# Designing a nanobody against a NifU domain protein

The target is a NIF system FeS cluster assembly NifU C-terminal domain-containing protein from Bacteroidota.

Target sequence: MPNQKAPSMTLEERIQRALAEVRPYLESDGGGIELVRIEPPRVYVRLLGACHVCSVNHTTMKLGVENSVRNHAPEILEVVALDYGV

Starting nanobody, numbered sequentially along the chain: QVQLQESGGGLVQAGGSLRLSCAAAGRGFTIVQMGWFRQAPGKEREFVGTMNWESGNTYYADSVKGRFIISRDNAKNTVYLQMNSLKPEDTAVYYCAAALLPPGSSGSSAYWGQGTQVTVSS

The two are predicted to dock like this:
């Protein structure tokens, strides 16, 4: 379970842990995810992978990533997926 | 259409208490998370605390932990911030913030209130 106790972990470290938690699921669908920048209350990510990853990025993926990010970094309220090559 | 409506700011002496409220007004959204940020003069806006709406779990910035308490009234779509043992460094504009999920959307969006001034005098 995610927890809120470790003040030694930075916001970026907590967000990277959140992304690592969901990355295997994205990779099993041929995709991936990388962190681009953090601007609380938002975090910006880039979705990686083949064409069918593009269709995942507006529904199922965003909700799953958002849930993981909220669990590890409660100060984040929105995950924004940037377009390819941005 | 969603609006966040804050109340409860004001002037208080150091060591005192103040309670802020924020109601999420509108229809057709699901509250995912509500909480508070603050911005002191000349400083960047900083996180104060949030509550996950489904679980009720709370998380606080280290600077307020043990002094501030977030609670909610589910029936009124309202989050509260009880601020105890206030210090002059708590002086700031306090912003309500929410992650709300409108029906049919692909994910939640962040919303802000207009802010309410809290001033702590020594």
């Amino acid at each position: 379970m995610p927890n809120q106790k470790a003040p030694s972990m930075t916001l970026e470290e907590r967000i990277q842990r959140a992304l690592a938690e969901v990355r295997p699921y994205l990779e099993s669908d041929g995709g991936g995810i990388e962190l681009v920048r953090i601007e609380p209350p938002r975090v910006y990510v880039r979705l990686l992978g083949a064409c069918h990853v593009c269709s995942v990025n507006h529904t199922t993926m965003k909700l799953g990533v958002e849930n993981s990010v909220r669990n590890h970094a409660p100060e984040i309220l929105e995950v924004v997926a940037l377009d390819y090559g941005v | 259409q969603v609006q966040l409506q804050e109340s409860g700011g004001g002037l208080v002496q150091a060591g005192g208490s103040l309670r802020l409220s924020c109601a999420a007004a509108g229809r057709g959204f699901t509250i995912v998370q509500m909480g508070w940020f603050r911005q002191a003069p000349g400083k960047e806006r900083e996180f104060v605390g949030t509550m996950n709406w489904e679980s009720g779990n709370t998380y606080y910035a280290d600077s307020v932990k043990g002094r501030f308490i977030i609670s909610r009234d589910n029936a009124k779509n309202t989050v509260y911030l009880q601020m105890n043992s206030l210090k002059p460094e708590d002086t700031a504009v306090y912003y309500c913030a929410a992650a709300l999920l409108p029906p049919g959307s692909s994910g939640s969006s962040a919303y802000w209130g207009q802010g309410t001034q809290v001033t702590v005098s020594s």

Every structure and binding outcome here is computed rather than measured, so each is at best an informed guess.

## The CDR1 and CDR2 contacts

Trial 1. In the starting nanobody, our first baseline, V32 rests against target R70 and Y59 against target P74. What happens when V32Q/Y59Q puts a polar amide at both positions?

Result: Predicted binding is about the same, and the baseline stays. Q32 only grazes the target, while Q59 keeps the P74 contact and hydrogen bonds to the backbone of target R70 and N71. Binder Q33 gains a hydrogen bond to R70 but lets go of target P74 and L77, so gains and losses may cancel.

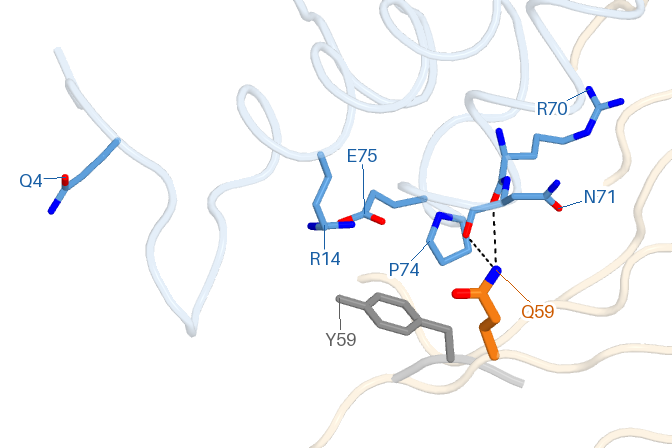
Y59Q near target R70, N71 and P74, with the old side chain gray, the new one orange and target residues blue. Only one of the repeated predictions is pictured each time, with dashes for its possible hydrogen bonds; only those that persist from model to model count as bonds in the text.

## CDR3 and the surface around target L77

Trial 2. Binder A110 hydrogen bonds through its backbone to target E78, and binder E54 has no steady contact. What does E54D/A110L do?

Result: The variant is expected to be a stronger binder and becomes the baseline. L110 lies against target P41, R42, L77 and E78, and the backbone of binder S108 gains a hydrogen bond to target K62. Leucine plausibly covers nonpolar surface beyond alanine's reach. D54 still has no steady contact, though its share is not tested separately.

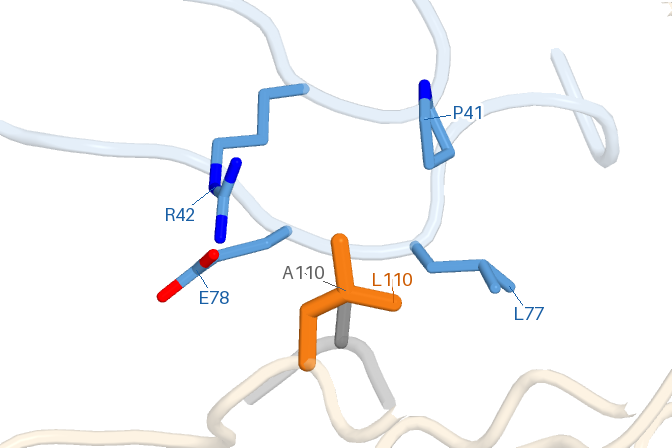
A110L beside target P41, R42, L77 and E78.

Trial 3. Binder L110 now covers that patch, and binder A99 also touches target L77. How does A99D/L110F, adding a charge and an aromatic ring, fare?

Result: It is predicted to destabilize the complex greatly, and no reliable pose emerges. Burying a carboxylate against leucine may be costly, or the rigid ring may fit poorly.

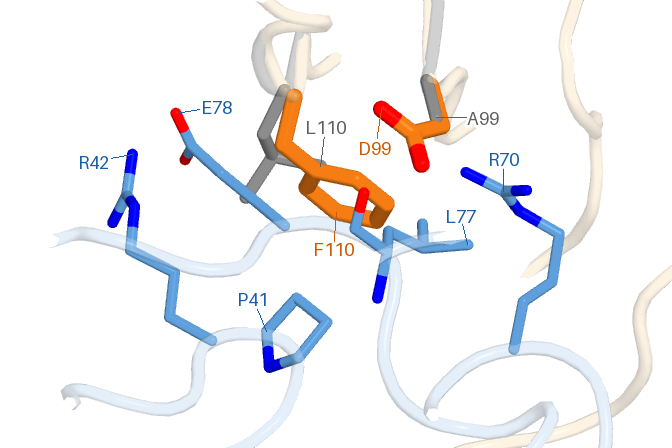
A99D/L110F overlaid on the baseline pose, with target P41, R42, L77 and E78.

## CDR2 at target P74 and the middle of CDR3

Trial 4. Binder T50 hydrogen bonds to the backbone of target P74, while binder S105 brushes target T59. What follows from T50W/S105N?

Result: A much weaker binder is expected, and its placement is uncertain. Tryptophan removes threonine's hydroxyl and may be too large so near the target backbone, though N105 could also contribute.

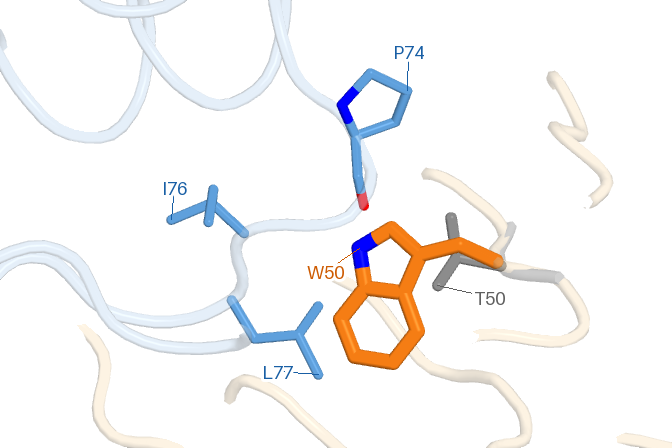
T50W overlaid on the baseline pose, with target P74, I76 and L77.

Trial 5. Binder Y59 sits on target P74, and binder S106 lightly touches target T59 and L63. Which way does Y59E/S106H move the design?

Result: The pair is predicted to destabilize the complex. E59 still meets P74 and H106 now rests on T59, so the contacts do not explain the decline. One possibility is that an acid is unwelcome near target E75.

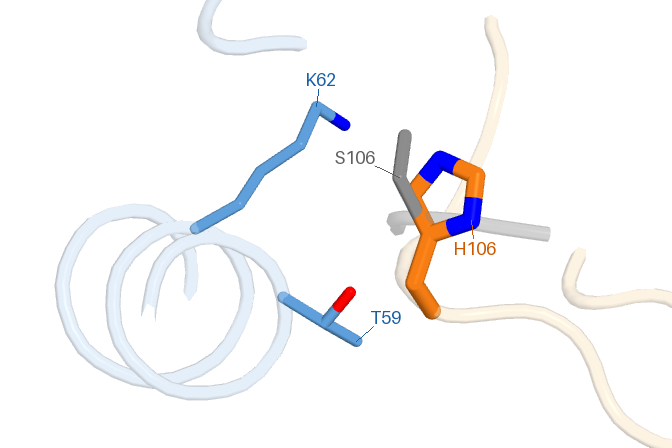
S106H with target T59 and K62.

## The side chains facing target L77 and R70

Trial 6. Y59M/A99M puts flexible, nonpolar methionines where the binder's tyrosine meets target P74 and its alanine meets target L77. What should we expect?

Result: This is expected to be a far weaker binder, with no trustworthy pose. Methionine suits a leucine neighbor chemically, so position 99 may simply lack room. The edit at 59 could also be responsible.

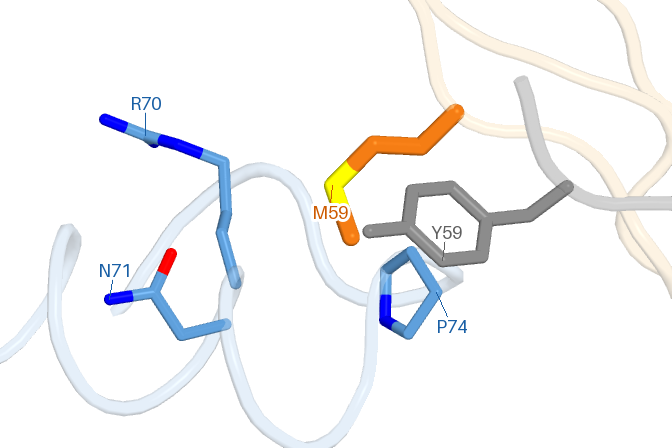
Y59M with target R70, N71 and P74.

Trial 7. Binder Q33 lies against target R70 and L77, and hydrogen bonds to R70 and the backbone of target P74. Binder S106 skims target T59 and L63. What comes of two tyrosines, Q33Y/S106Y?

Result: They are predicted to destabilize the complex severely, leaving its geometry unresolved. Glutamine's amide can donate and accept hydrogen bonds in a small space, an arrangement that a bulky phenol probably cannot copy. Y106 may add a cost of its own.

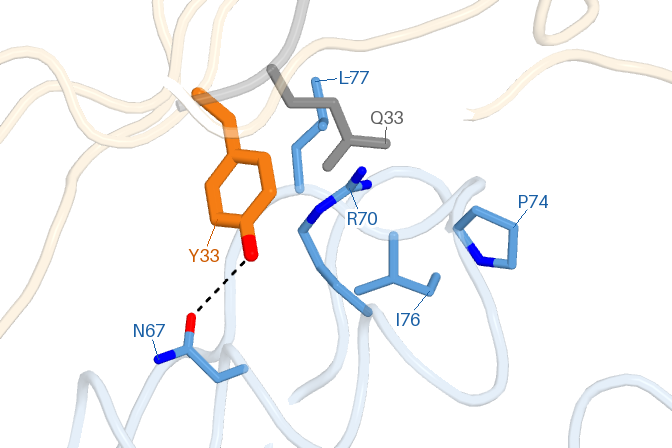
Q33Y among target R70, P74, I76 and L77.

Trial 8. Binder A98 grazes target L77, and binder A99 sits directly against it. How does extra nonpolar bulk, A98M/A99V, play out?

Result: A weaker binder is expected. V99 keeps the L77 contact and binder F37 gains one, but M98 finds no steady partner. Binder V32 leaves target R70, and binder S108 loses its backbone hydrogen bond to target K62. The larger side chains may shift the binder enough to loosen these contacts.

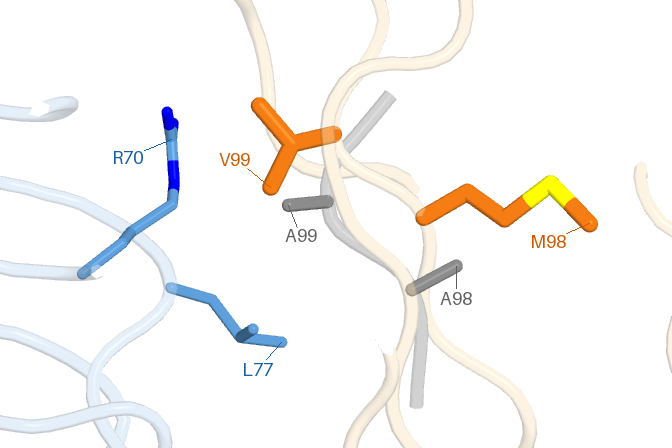
A98M/A99V with target R70 and L77.

## The two flanks of CDR3

Trial 9. Binder S108 hydrogen bonds to target E66 and, through its backbone, to target K62. Binder A98 has only a glancing contact with target L77. What does A98I/S108K bring?

Result: The edits are predicted to destabilize the complex strongly, and no dependable pose remains. Lysine might have paired with E66, but the same target helix carries positive K62 and R70. Repulsion or crowding at 108 is plausible, as is trouble from the branched I98.

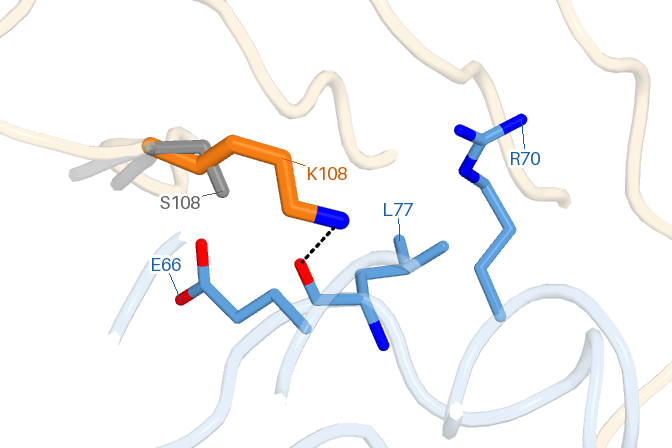
S108K near target E66, R70 and L77.

Trial 10. Y59W/L110S enlarges the binder's ring on target P74 and swaps the leucine on target P41, R42, L77 and E78 for serine. Where does the balance fall?

Result: The variant is expected to be a weaker binder, and its contacts cannot be read reliably. Small, polar serine presumably gives up leucine's packing, while tryptophan's part is unknown.

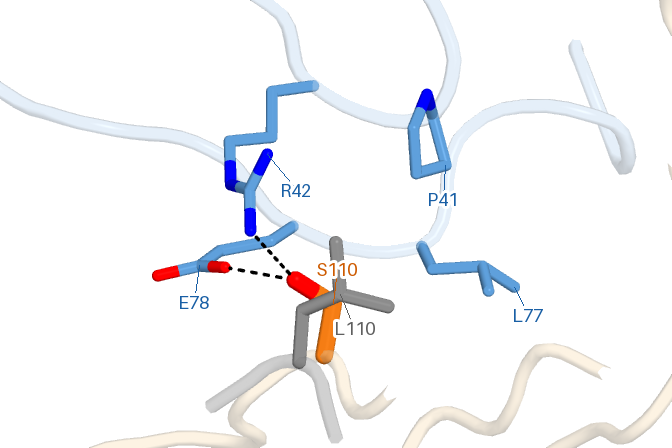
L110S beside target P41, R42, L77 and E78.

Trial 11. With binder A98 just reaching target L77 and binder L110 covering the patch that includes target R42 and E78, what is the effect of A98P/L110D?

Result: A far weaker binder is expected, without a credible pose. Aspartate could attract R42, but it removes nonpolar surface and brings negative charge toward E78. Proline, which lacks a backbone NH, may also disturb the base of CDR3.

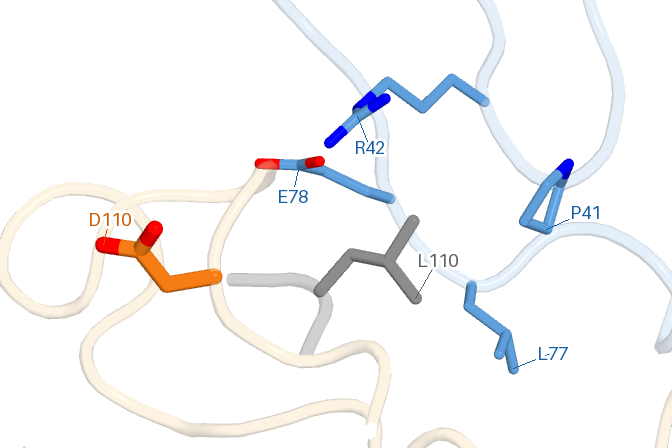
L110D overlaid on the baseline pose, with target P41, R42, L77 and E78.

## Along the target helix and the P74 loop

Trial 12. Binder T50 hydrogen bonds to the backbone of target P74, and binder L101 brushes target L63. How does the complex respond to T50D/L101Y?

Result: The pair is predicted to destabilize it sharply, and the binder cannot be placed with confidence. Charged aspartate cannot donate a hydrogen bond to a backbone carbonyl as threonine can. That may explain the loss, though the ring at 101 is also a suspect.

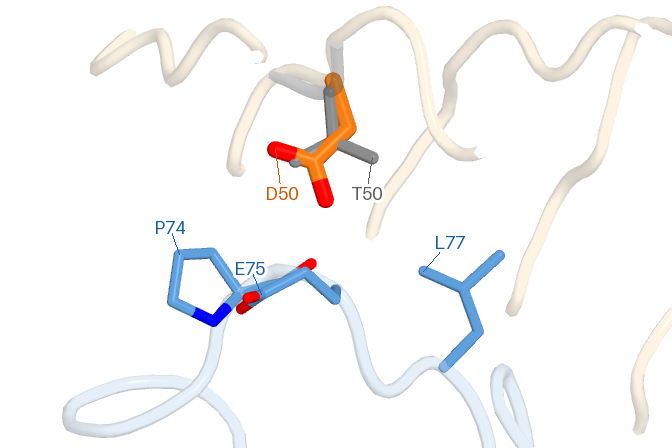
T50D overlaid on the baseline pose, with target P74, E75 and L77.

Trial 13. Binder L101 and S109 make only faint contact with target L63 and E78, respectively. What if both become arginine, L101R/S109R?

Result: The edits are predicted to stabilize the complex, and both enter the baseline. The contacts do not show why. R101 sits near the like charge of target R70, R109 only grazes E78, and binder S108 loses its backbone hydrogen bond to target K62. Longer-range attraction to target E66 and E78 is one guess.

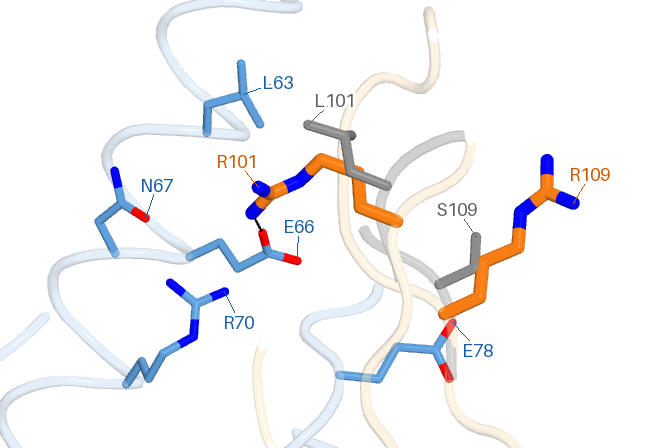
L101R/S109R with target L63, E66, R70 and E78.

Trial 14. Binder V32 leans on target R70, and binder Y59 on target P74. V32I/Y59F adds a carbon to one and takes a hydroxyl from the other. What is the consequence?

Result: Predicted binding is essentially unchanged, so the baseline is kept. I32 stays on R70, and F59 touches target P74 and E75. The tyrosine hydroxyl appears dispensable.

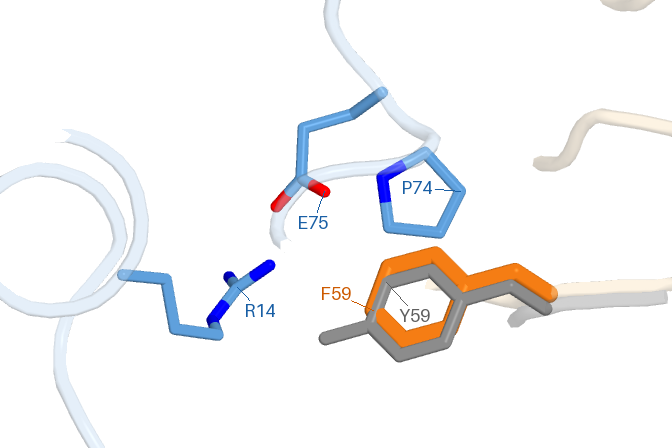
Y59F with target R14, P74 and E75.

Trial 15. Binder N52 just reaches target R70, while binder S108 hydrogen bonds to target E66 through both backbone and side chain. How does the less polar N52L/S108A compare?

Result: It is expected to be a stronger binder and becomes the baseline. L52 settles against R70, and A108 keeps only the backbone bond to E66. Binder F37 gains contact with target L77, and binder L110 gains a backbone hydrogen bond to target E78. Binder T50 trades its hydrogen bond to target P74 for packing. Leucine may suit the nonpolar stem of arginine, and alanine may let CDR3 seat better, but neither edit is isolated.

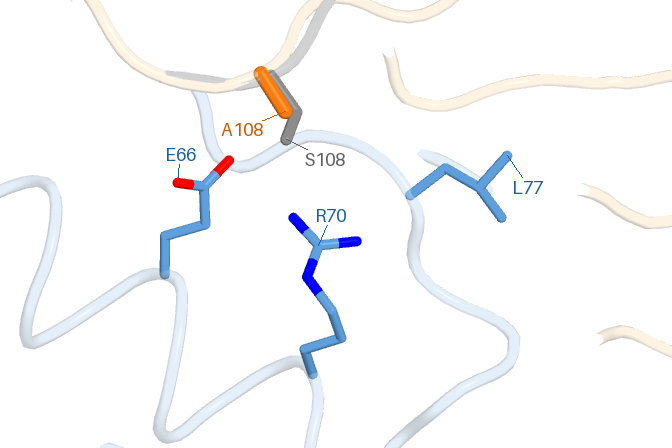
S108A near target E66, R70 and L77.

## CDR3 between target L63 and E78

Trial 16. Binder R101 now skims target L63. Binder L110 covers target P41, R42, L77 and E78, with its backbone bonded to E78. What does R101Y/L110M do?

Result: It is predicted to destabilize the complex greatly, with no clear pose. Both variants carrying Y101 fare badly, which suggests that the ring fits poorly there. Each has a second edit, however, and methionine may not reproduce leucine's branched shape.

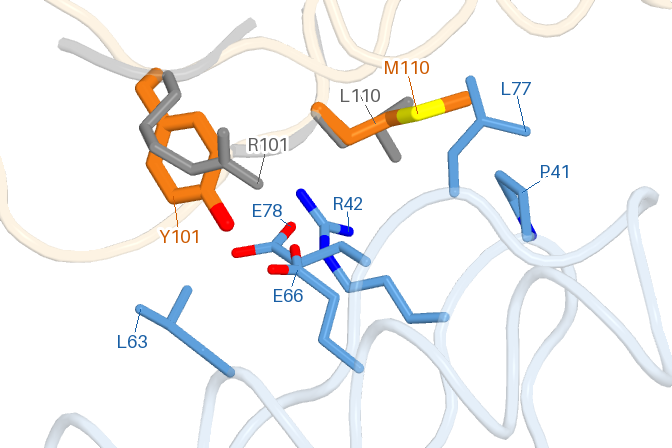
R101Y/L110M overlaid on the baseline pose, with target P41, R42, L63, L77 and E78.

Trial 17. Binder A97 lightly touches target L77, and binder G107 brushes target L63 and E66. What happens when A97L/G107Q enlarges both?

Result: A much weaker binder is expected, and its orientation is uncertain. Leucine may crowd the base of CDR3, or the loop may need a backbone bend that glycine makes most easily.

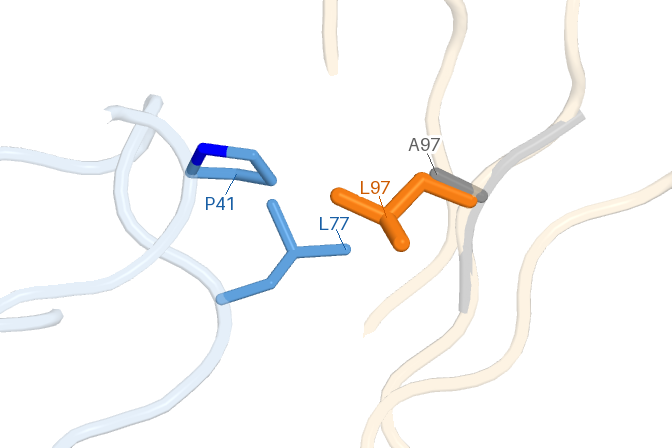
A97L overlaid on the baseline pose, with target P41 and L77.

## The whole interface

The best design is the baseline from trial 15, carrying N52L/E54D/L101R/S108A/S109R/A110L. It is expected to be a much stronger binder than the start, and its modelled interface is moderately confident.

Final sequence: QVQLQESGGGLVQAGGSLRLSCAAAGRGFTIVQMGWFRQAPGKEREFVGTMLWDSGNTYYADSVKGRFIISRDNAKNTVYLQMNSLKPEDTAVYYCAAALRPPGSSGARLYWGQGTQVTVSS

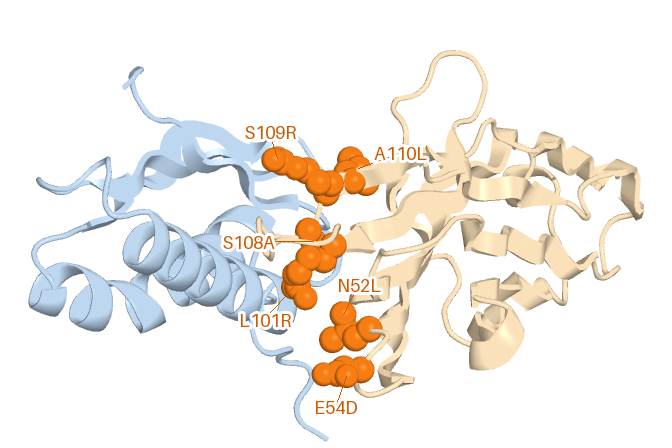
The final complex, with the target pale blue, the binder pale orange and side chains that differ from the start as orange spheres.

The predictions favor nonpolar cover for target P41 and L77, supplied by binder L110, the framework aromatics F37 and W112, and a small A99. Around target R70 and P74, they favor a hydrogen-bonding glutamine at binder position 33, a compact threonine at 50 and leucine at 52, with binder F47 on target E75. Binder positions 32 and 59 tolerate some variety. At binder position 108, a small residue bonding through its backbone to target E66 appears sufficient. Arginines at 101 and 109 are favored as a pair, for unclear reasons.

Because edits come in pairs, the warnings about single positions are inferences. The predictions disfavor binders with added bulk at 97 to 99, acids at 50, 59, 99 or 110, large rings at 33, 50 or 101, long side chains at 107 or 108, or any of the tested replacements for L110.